# A two-helix minibinder for the Thiomicrospira Hpt domain

The target is an Hpt domain-containing protein from Thiomicrospira; such domains relay phosphoryl groups in bacterial signalling. The site is a helical surface with mixed demands. Greasy isoleucine, leucine and proline side chains lie beside polar serine, threonine and asparagine, with a lysine and acidic residues around them. A binder must cover the greasy parts without burying unpaired charge, and place its own charges opposite the right partners.

Every structure and outcome below was computed, by comparing how a structure prediction model rated the interfaces; nothing was measured.

Target sequence: MSQPLNFKTLTHLKSVIGDSLAPILRTYLEITPPLVKELEAAIKQANAAEIKRHAHTLKGSSANIGAIDLPSLCLEMEGLARNGDVKKAEALYLKVNQAYRELETAIEQYLTTQPN

Starting minibinder: QQNRRRLIQILKKLRKEAIKIFLKVPADDDDDDDDDDEKKKKRRKEKQPILKIIRRIYRLIKRV

Structure prediction before any mutation:
Amino acid sequence: MSQPLNFKTLTHLKSVIGDSLAPILRTYLEITPPLVKELEAAIKQANAAEIKRHAHTLKGSSANIGAIDLPSLCLEMEGLARNGDVKKAEALYLKVNQAYRELETAIEQYLTTQPN
Amino acid sequence: QQNRRRLIQILKKLRKEAIKIFLKVPADDDDDDDDDDEKKKKRRKEKQPILKIIRRIYRLIKRV
């Protein structure tokens, strides 16, 4: 069962920043699709250093908004890239991309349930 | 009047840049795997000022 988003993390973040949470989530949705695309391009180029760098960035930004599955997959991808295992990183990318799409949907649904 | 609109646009741009900084702060889970309670407390201290800035800018936009 997929777990794209930690509701407790979002509730805590909402308690700290209130109505500013929605702009944070919308900015995440704006800046992240190009990052996922850059990760795919690095994999196609077999560029382990760029795979590691983009996976690291995707992991951190996603974790900061409470994502669960996506940061875990990005951590695994960082390890594969560090070991030069680009072939396994390519296979893992299918799961990374799917986890991102599920996260995107969960964020959009969360935003519709907020009065902002 | 026109200055009010320009100020709101500047504040929204500043808020967006602050949000980008927040999103780039390293997560609690790092590759080094030597995370202890002091490392986690340090990362949370780095996030708190950025979140305060984002909230302050939001409040300023509402008052302009």

In the starting model, binder helix 1 laid Ile19, Phe22 and Leu23 against the target, and Lys16 paired with target Glu30. Helix 2 contributed Lys47, Leu51, Ile54, Arg55 and Tyr58. The loop between them approached target Lys59 and Asn64. Each step below was compared with the template, meaning the best design so far.

## Step 1: Ile19, Leu23 and Asp29

The substitutions were leucine in place of Ile19, glutamine in place of Leu23 and leucine in place of Asp29. Set against the template, this variant was predicted to be a much weaker binder of the target, so the starting design remained the template.

Ile19, on helix 1, had packed against target Pro23, Ile24 and Thr27. Leu23, a turn further on, had packed on target Tyr28, while its backbone hydrogen-bonded to target Asn64. Asp29, in the loop, had no steady contact. The model gave no reliable placement for the variant, so its new contacts cannot be read. Glutamine's polarity probably suited the Tyr28 contact less well than leucine, but the three changes were not separated.

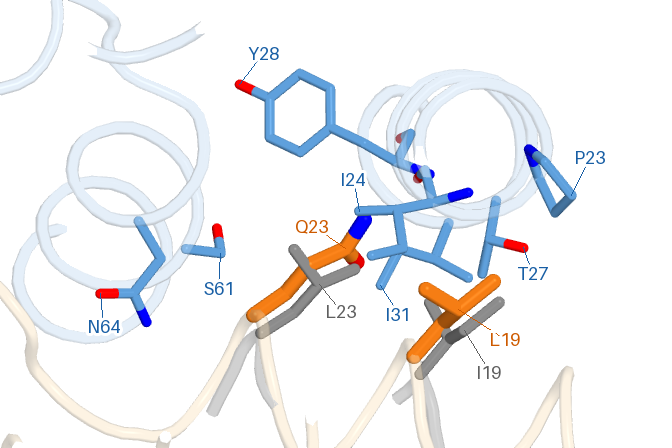
Close-up of glutamine in place of Leu23 and leucine in place of Ile19, laid onto the earlier design's pose, with old side chains gray, new ones orange, and target residues including Pro23, Ile24, Thr27 and Tyr28 blue. These views use one predicted model apiece and draw its polar contacts as dashes; the text goes by what most predictions agree on, which may be fewer bonds.

## Step 2: Ala27 and Arg55

The substitutions were proline in place of Ala27 and lysine in place of Arg55. Predicted binding went up, and the variant became the template.

Ala27, in the loop, had only light contact with target Gly60, Ala63 and Asn64; Pro27 packed firmly on Gly60 and Ala63. On helix 2, Lys55 did just what Arg55 had done: its side chain hydrogen-bonded to the backbone of target Val16 and packed on target Ile17. The gain may reflect proline's larger nonpolar surface, though the pair was tested only together.

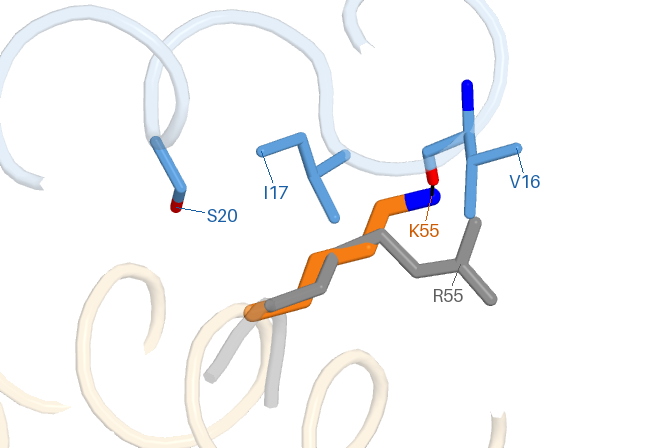
Close-up of lysine in place of Arg55, with target Val16, Ile17 and Ser20.

## Step 3: Phe22 and Ile54

The substitutions were glycine in place of Phe22 and lysine in place of Ile54. Versus the template, this variant was probably much the weaker binder, and the template stood.

Phe22, on helix 1, had packed on target Leu13, Ile24 and Asn64, with its backbone hydrogen-bonded to Asn64. Ile54, on helix 2, made slight contact with target Ser20 and Ile24. No dependable pose emerged for the variant. Glycine has no side chain to replace the phenylalanine ring, which likely hurt; how much Lys54 added is unknown.

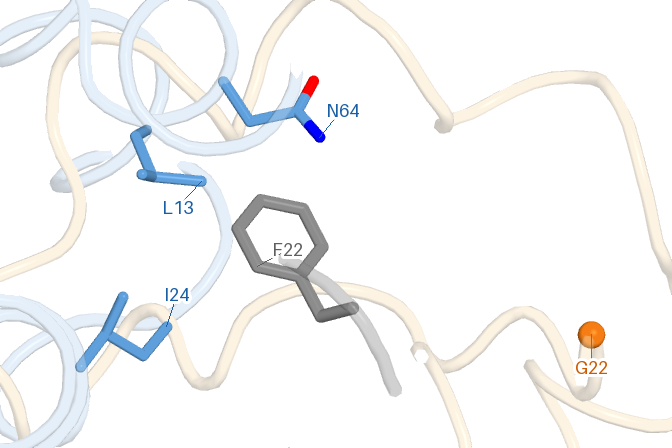
Close-up of glycine in place of Phe22, laid onto the earlier design's pose, with target Leu13, Ile24 and Asn64.

## Step 4: Tyr58

The single substitution was threonine in place of Tyr58. Predicted affinity improved over the template, and the variant was carried forward.

Tyr58, near the end of helix 2, had hydrogen-bonded to target Asp19 and packed on it. Thr58 still packed on Asp19 but hydrogen-bonded to target Ser20 instead. Binder Lys62 now packed on Asp19 and formed a salt bridge with it, while binder Leu51 lost its packing on target Leu13. The smaller threonine may have left room for Lys62 to meet the oppositely charged aspartate. Since nothing else was changed, the gain belongs to this substitution.

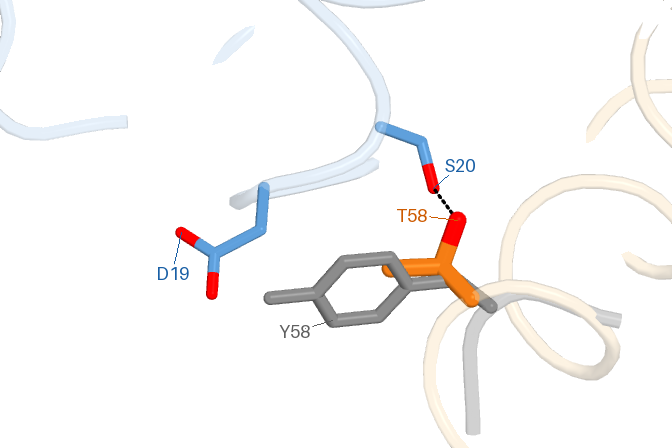
Close-up of threonine in place of Tyr58, with target Asp19 and Ser20.

## Step 5: Leu23 and Lys62

The substitutions were glutamate in place of Leu23 and glutamate in place of Lys62. Together they were predicted to reduce affinity for the target severely, and the template was kept.

Leu23 had been packing on target Tyr28, and Lys62 had its salt bridge with target Asp19. The variant's pose was too uncertain to show what replaced them. Glu62 would put a negative charge near the negative Asp19, a likely source of repulsion. Glu23 also put a charge where a greasy side chain had been, and the two effects cannot be told apart.

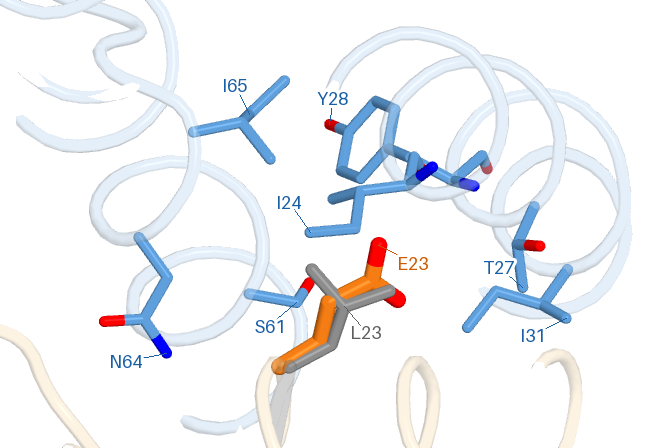
Close-up of glutamate in place of Leu23, laid onto the earlier design's pose, with target residues including Ile24, Thr27, Tyr28, Ile31 and Asn64.

## Step 6: Phe22, Leu23 and Pro27

The substitutions were tyrosine in place of Phe22, lysine in place of Leu23 and tyrosine in place of Pro27. Set against the template, the variant was predicted to bind the target far more weakly, and it was dropped.

In the template, Phe22 packed on target Ile24 and Asn64, Leu23 on Tyr28, and Pro27 on Gly60, Ala63 and Asn64. The model could not place the variant with any assurance. Lysine's charge was probably a poor exchange for leucine's greasy contact, but three neighboring positions had changed at once, so the blame stays shared.

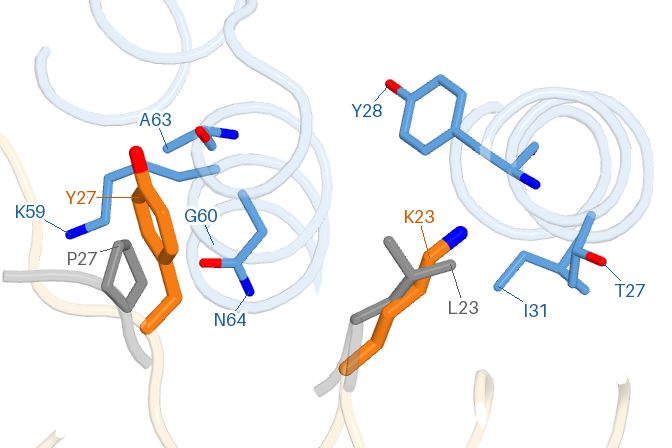
Close-up of lysine in place of Leu23 and tyrosine in place of Pro27, laid onto the earlier design's pose, with target residues including Tyr28, Gly60, Ala63 and Asn64.

## Step 7: Pro27 and Lys62

The substitutions were serine in place of Pro27 and arginine in place of Lys62. Predicted binding went down sharply, and the template was unchanged.

Pro27 had packed on target Gly60, Ala63 and Asn64, while Lys62 had paired with target Asp19. Again the variant had no trustworthy pose. Arginine keeps the positive charge, so charge alone does not account for the drop. Serine is smaller and more polar than proline and may have packed less well, but this remains a guess without each change tested alone.

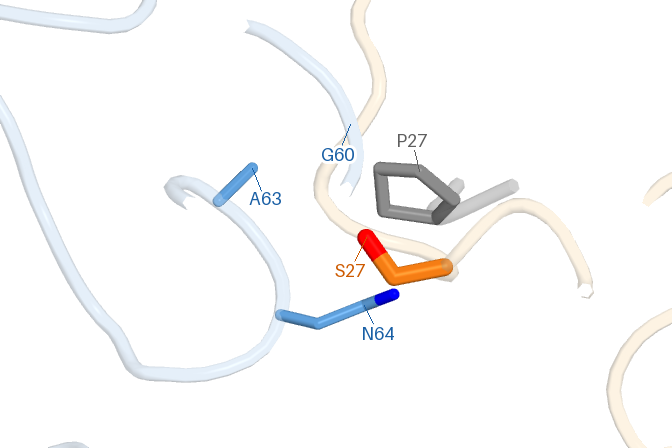
Close-up of serine in place of Pro27, laid onto the earlier design's pose, with target Gly60, Ala63 and Asn64.

## Step 8: Leu14, Phe22 and Asp31

The substitutions were glutamate in place of Leu14, tryptophan in place of Phe22 and proline in place of Asp31. Versus the template, this variant was probably the stronger binder, and it became the new template.

Position 14, on helix 1, had no steady target contact before or after. Trp22 kept the packing on target Ile24 and Asn64 but lost the backbone hydrogen bond to Asn64. In the loop, Asp31 had packed on target Leu75, and Pro31 made no steady contact. Binder Lys16 gained packing on target Glu30. Tryptophan's larger aromatic surface may have helped, but contacts were both won and lost, and the credit belongs to the set.

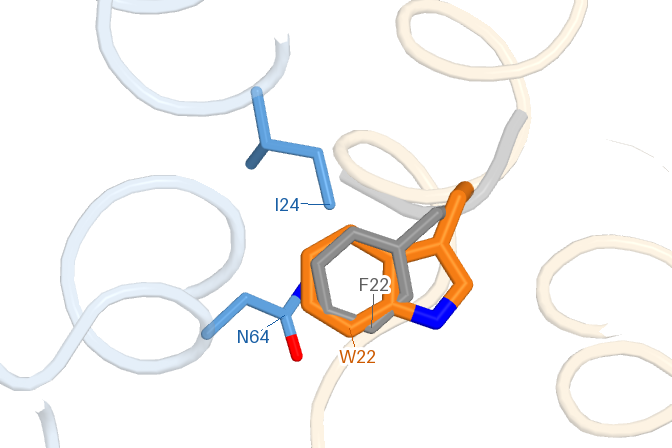
Close-up of tryptophan in place of Phe22, with target Ile24 and Asn64.

## Step 9: Leu23, Asp30 and Asp32

The substitutions were isoleucine in place of Leu23, asparagine in place of Asp30 and proline in place of Asp32. Predicted affinity was about the same as the template's, so the template was retained.

Ile23 packed on target Thr27, Tyr28, Ile31 and Ser61, more than Leu23 had reached, and kept the backbone hydrogen bond to Asn64. In the loop, Asp30 and Asp32 had each formed a salt bridge with target Lys59; Asn30 and Pro32 left only light contacts there. The added greasy packing may have offset the lost charge pairing.

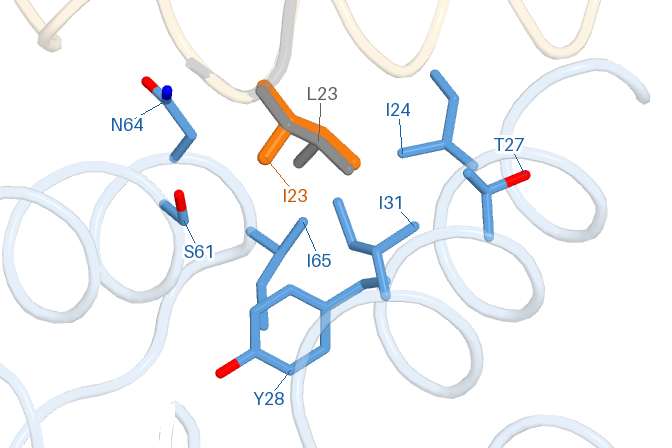
Close-up of isoleucine in place of Leu23, with target residues including Thr27, Tyr28, Ile31, Ser61 and Asn64.

## Step 10: Lys24

The single substitution was asparagine in place of Lys24. It was predicted to be roughly neutral with respect to affinity for the target, and the template was not replaced.

Lys24, at the end of helix 1, had no steady contact with the target, and Asn24 only grazed target Thr57. With so little contact on either side of the change, a small effect is unsurprising.

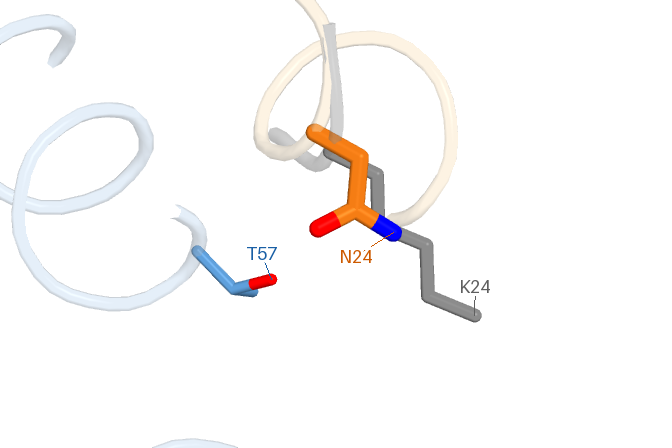
Close-up of asparagine in place of Lys24, with target Thr57.

## Step 11: Ile19

The single substitution was leucine in place of Ile19. Set against the template, the variant was predicted to be a weaker binder of the target, and the template stayed.

Leu19 packed on the same three target residues as Ile19: Pro23, Ile24 and Thr27. Binder Leu23 even gained packing on target Ile31. The contacts therefore do not explain the loss. The two side chains are similarly greasy and differ in shape, so fit may matter here, but the model does not show how.

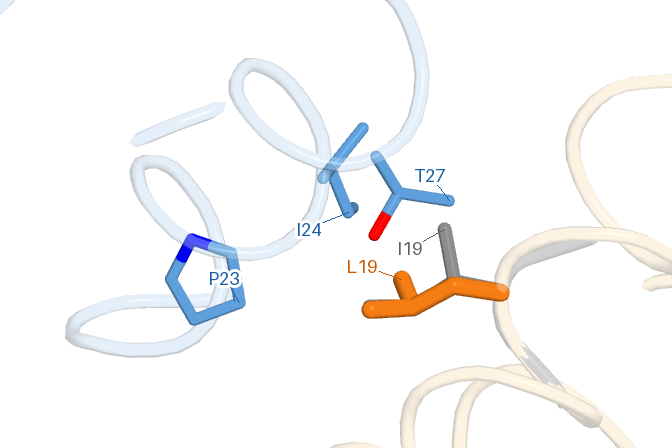
Close-up of leucine in place of Ile19, with target Pro23, Ile24 and Thr27.

## Step 12: Trp22, Leu23 and Lys55

The substitutions were phenylalanine in place of Trp22, arginine in place of Leu23 and arginine in place of Lys55. Predicted binding went down by a wide margin, and the variant was set aside.

Trp22 had packed on target Ile24 and Asn64, Leu23 on Tyr28, and Lys55 had held the backbone of target Val16 and packed on target Ile17. The variant's interface could not be modelled with confidence. Phenylalanine and arginine had both served at positions 22 and 55 in earlier templates, so the charge of Arg23 beside the Tyr28 contact is the likelier problem, though it was not tested alone.

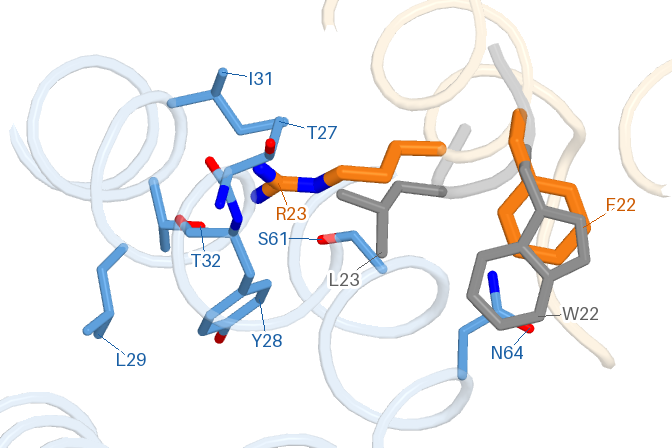
Close-up of arginine in place of Leu23 and phenylalanine in place of Trp22, laid onto the earlier design's pose, with target residues including Thr27, Tyr28, Ile31 and Asn64.

## Step 13: Lys20, Lys24 and Val64

The substitutions were isoleucine in place of Lys20, aspartate in place of Lys24 and alanine in place of Val64. Versus the template, the variant was probably a much weaker binder, and the template held.

Lys20, on helix 1, had packed on target Ile31. Lys24 and Val64, the last residue of the binder, had no steady target contacts. No firm pose was available for the variant. Isoleucine might have been expected to suit Ile31, so the template's contacts do not explain the size of the loss, nor which change caused it.

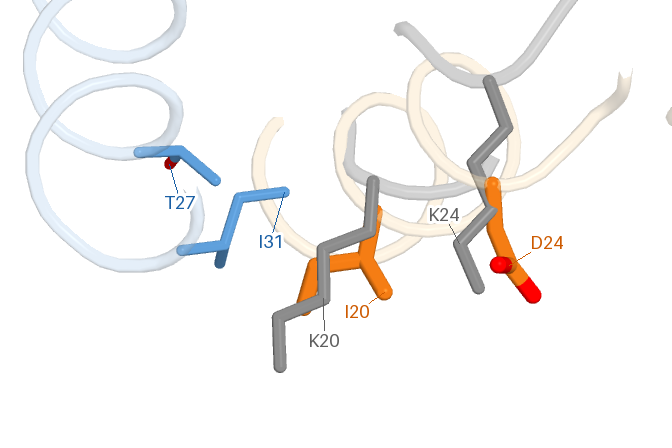
Close-up of isoleucine in place of Lys20 and aspartate in place of Lys24, with target Thr27 and Ile31.

## Step 14: Asp30, Lys39 and Ile53

The substitutions were tyrosine in place of Asp30, glutamine in place of Lys39 and glutamate in place of Ile53. Predicted affinity improved over the template, and this variant took its place.

In the loop, Tyr30 exchanged Asp30's salt bridge with target Lys59 for packing on the same lysine. Nearby, binder Pro31 now packed on target Pro71 and Leu75. Positions 39 and 53, both on helix 2, had no steady target contact before or after. The extra packing around the loop may have outweighed the lost charge pair, but the three substitutions were not separated.

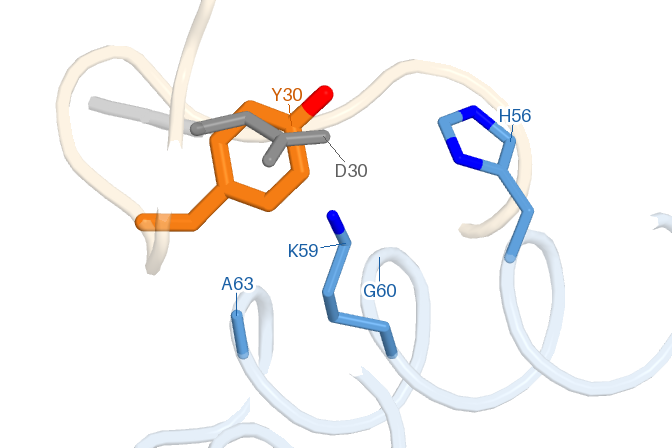
Close-up of tyrosine in place of Asp30, with target His56, Lys59, Gly60 and Ala63.

## Step 15: Asp32, Lys47 and Ile54

The substitutions were methionine in place of Asp32, asparagine in place of Lys47 and serine in place of Ile54. Together they were predicted to reduce affinity for the target greatly, and the template was kept.

Met32 packed on target Leu75, as Asp32 had. Lys47, on helix 2, had hydrogen-bonded to target Asn64, and Asn47 made no steady contact. Ser54 gained a backbone hydrogen bond to target Ser20, where Ile54 had made only light contact. Tyr30 also gained packing on target Ala63 and Pro71, and Lys62 on Asp19. Asparagine is shorter than lysine, which may be why the Asn64 contact was lost; that one loss hardly accounts for so large a drop.

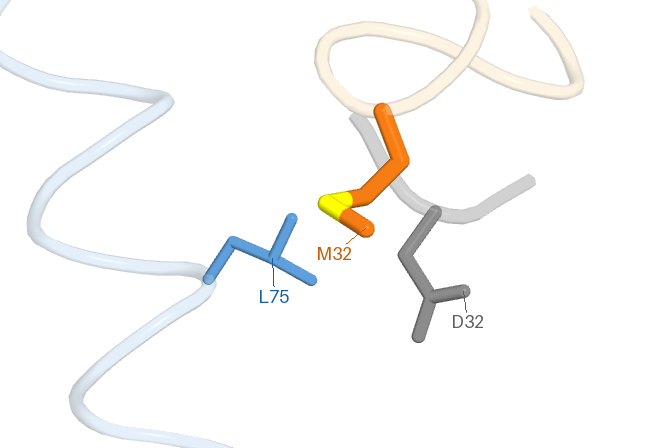
Close-up of methionine in place of Asp32, with target Leu75.

## Step 16: Lys16, Ile54 and Lys55

The substitutions were aspartate in place of Lys16, tyrosine in place of Ile54 and tyrosine in place of Lys55. Set against the template, the variant was predicted to be a far weaker binder of the target, and the template was unchanged.

Lys16 had packed on target Glu30 and paired with its charge; Asp16 made no steady contact. Tyr54 packed on target Ser20 and hydrogen-bonded to its backbone. Tyr55 kept the packing on target Ile17 but lost the hydrogen bond to the backbone of Val16. Elsewhere, binder Trp22 regained its backbone hydrogen bond to Asn64 and Leu23 packed on Thr27 and Ile31, while Arg15 lost Pro23 and Pro31 lost Pro71 and Leu75. Placing a negative charge near Glu30 was probably unfavorable, but the other two changes may share the cost.

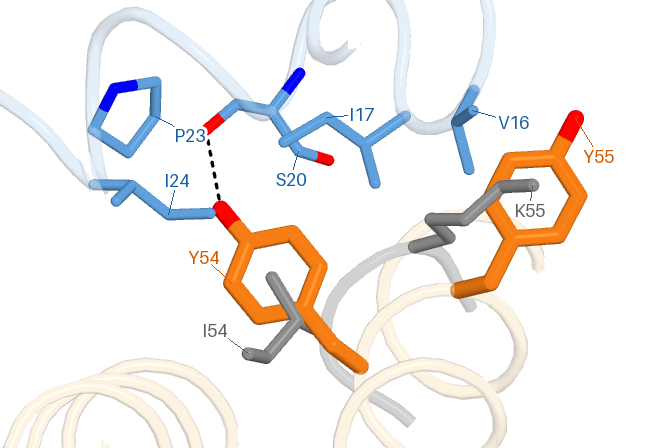
Close-up of tyrosine in place of Lys55 and tyrosine in place of Ile54, with target Val16, Ile17, Ser20, Pro23 and Ile24.

## The best design

The best design was the template set at step 14, predicted to bind far better than the starting minibinder, with a confidently modelled interface. Whether it binds in reality is unknown.

Best design: QQNRRRLIQILKKERKEAIKIWLKVPPDDYPDDDDDDEQKKKRRKEKQPILKEIKRITRLIKRV

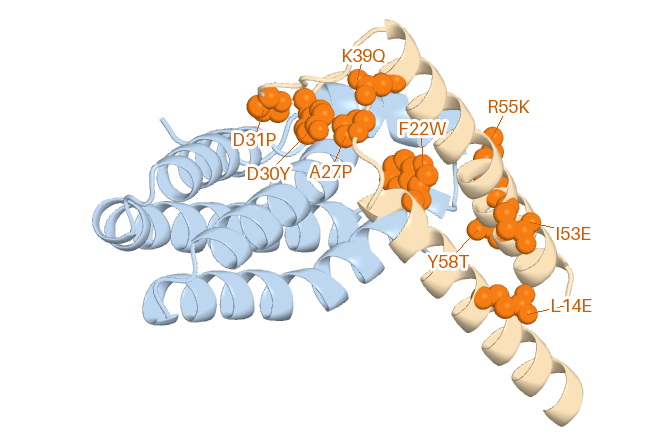
The whole final complex, with the target pale blue, the binder pale orange, and the side chains that differ from the start shown as orange spheres.

## What this target wants from a binder

The predictions favor a greasy face on helix 1. Position 19 is best kept as isoleucine: leucine alone was predicted to be worse despite the same contacts. Position 22 favors a large aromatic side chain against target Ile24 and Asn64. Tryptophan arrived in an improved set, and glycine and tyrosine appeared only in sets that fell badly. Position 23 favors leucine, with isoleucine apparently tolerated; glutamine, glutamate, lysine and arginine all came in sets with large predicted losses, though none was tested alone.

In the loop, proline at 27 and 31 and tyrosine at 30 accompanied gains, and together they cover target Ala63, Lys59, Pro71 and Leu75. Serine and tyrosine at 27 both appeared in failed sets.

The charged positions call for matching partners. Lysine at 16 faces target Glu30, and lysine at 62 faces target Asp19; acidic replacements at either came with large predicted losses. Arginine at 62 also came in a failed set, so a positive charge there may not be enough by itself. Lysine at 47 reaches target Asn64, and lysine at 55 holds the backbone of target Val16.

Threonine at 58 has the clearest support, since it improved the prediction alone. Position 54 is less certain: lysine, serine and tyrosine all came in failed sets, so isoleucine is the safer choice. Position 24 tolerated asparagine and seems to matter little. Above all, the predictions advise against putting charge at position 23 or acidic residues opposite target Glu30 and Asp19.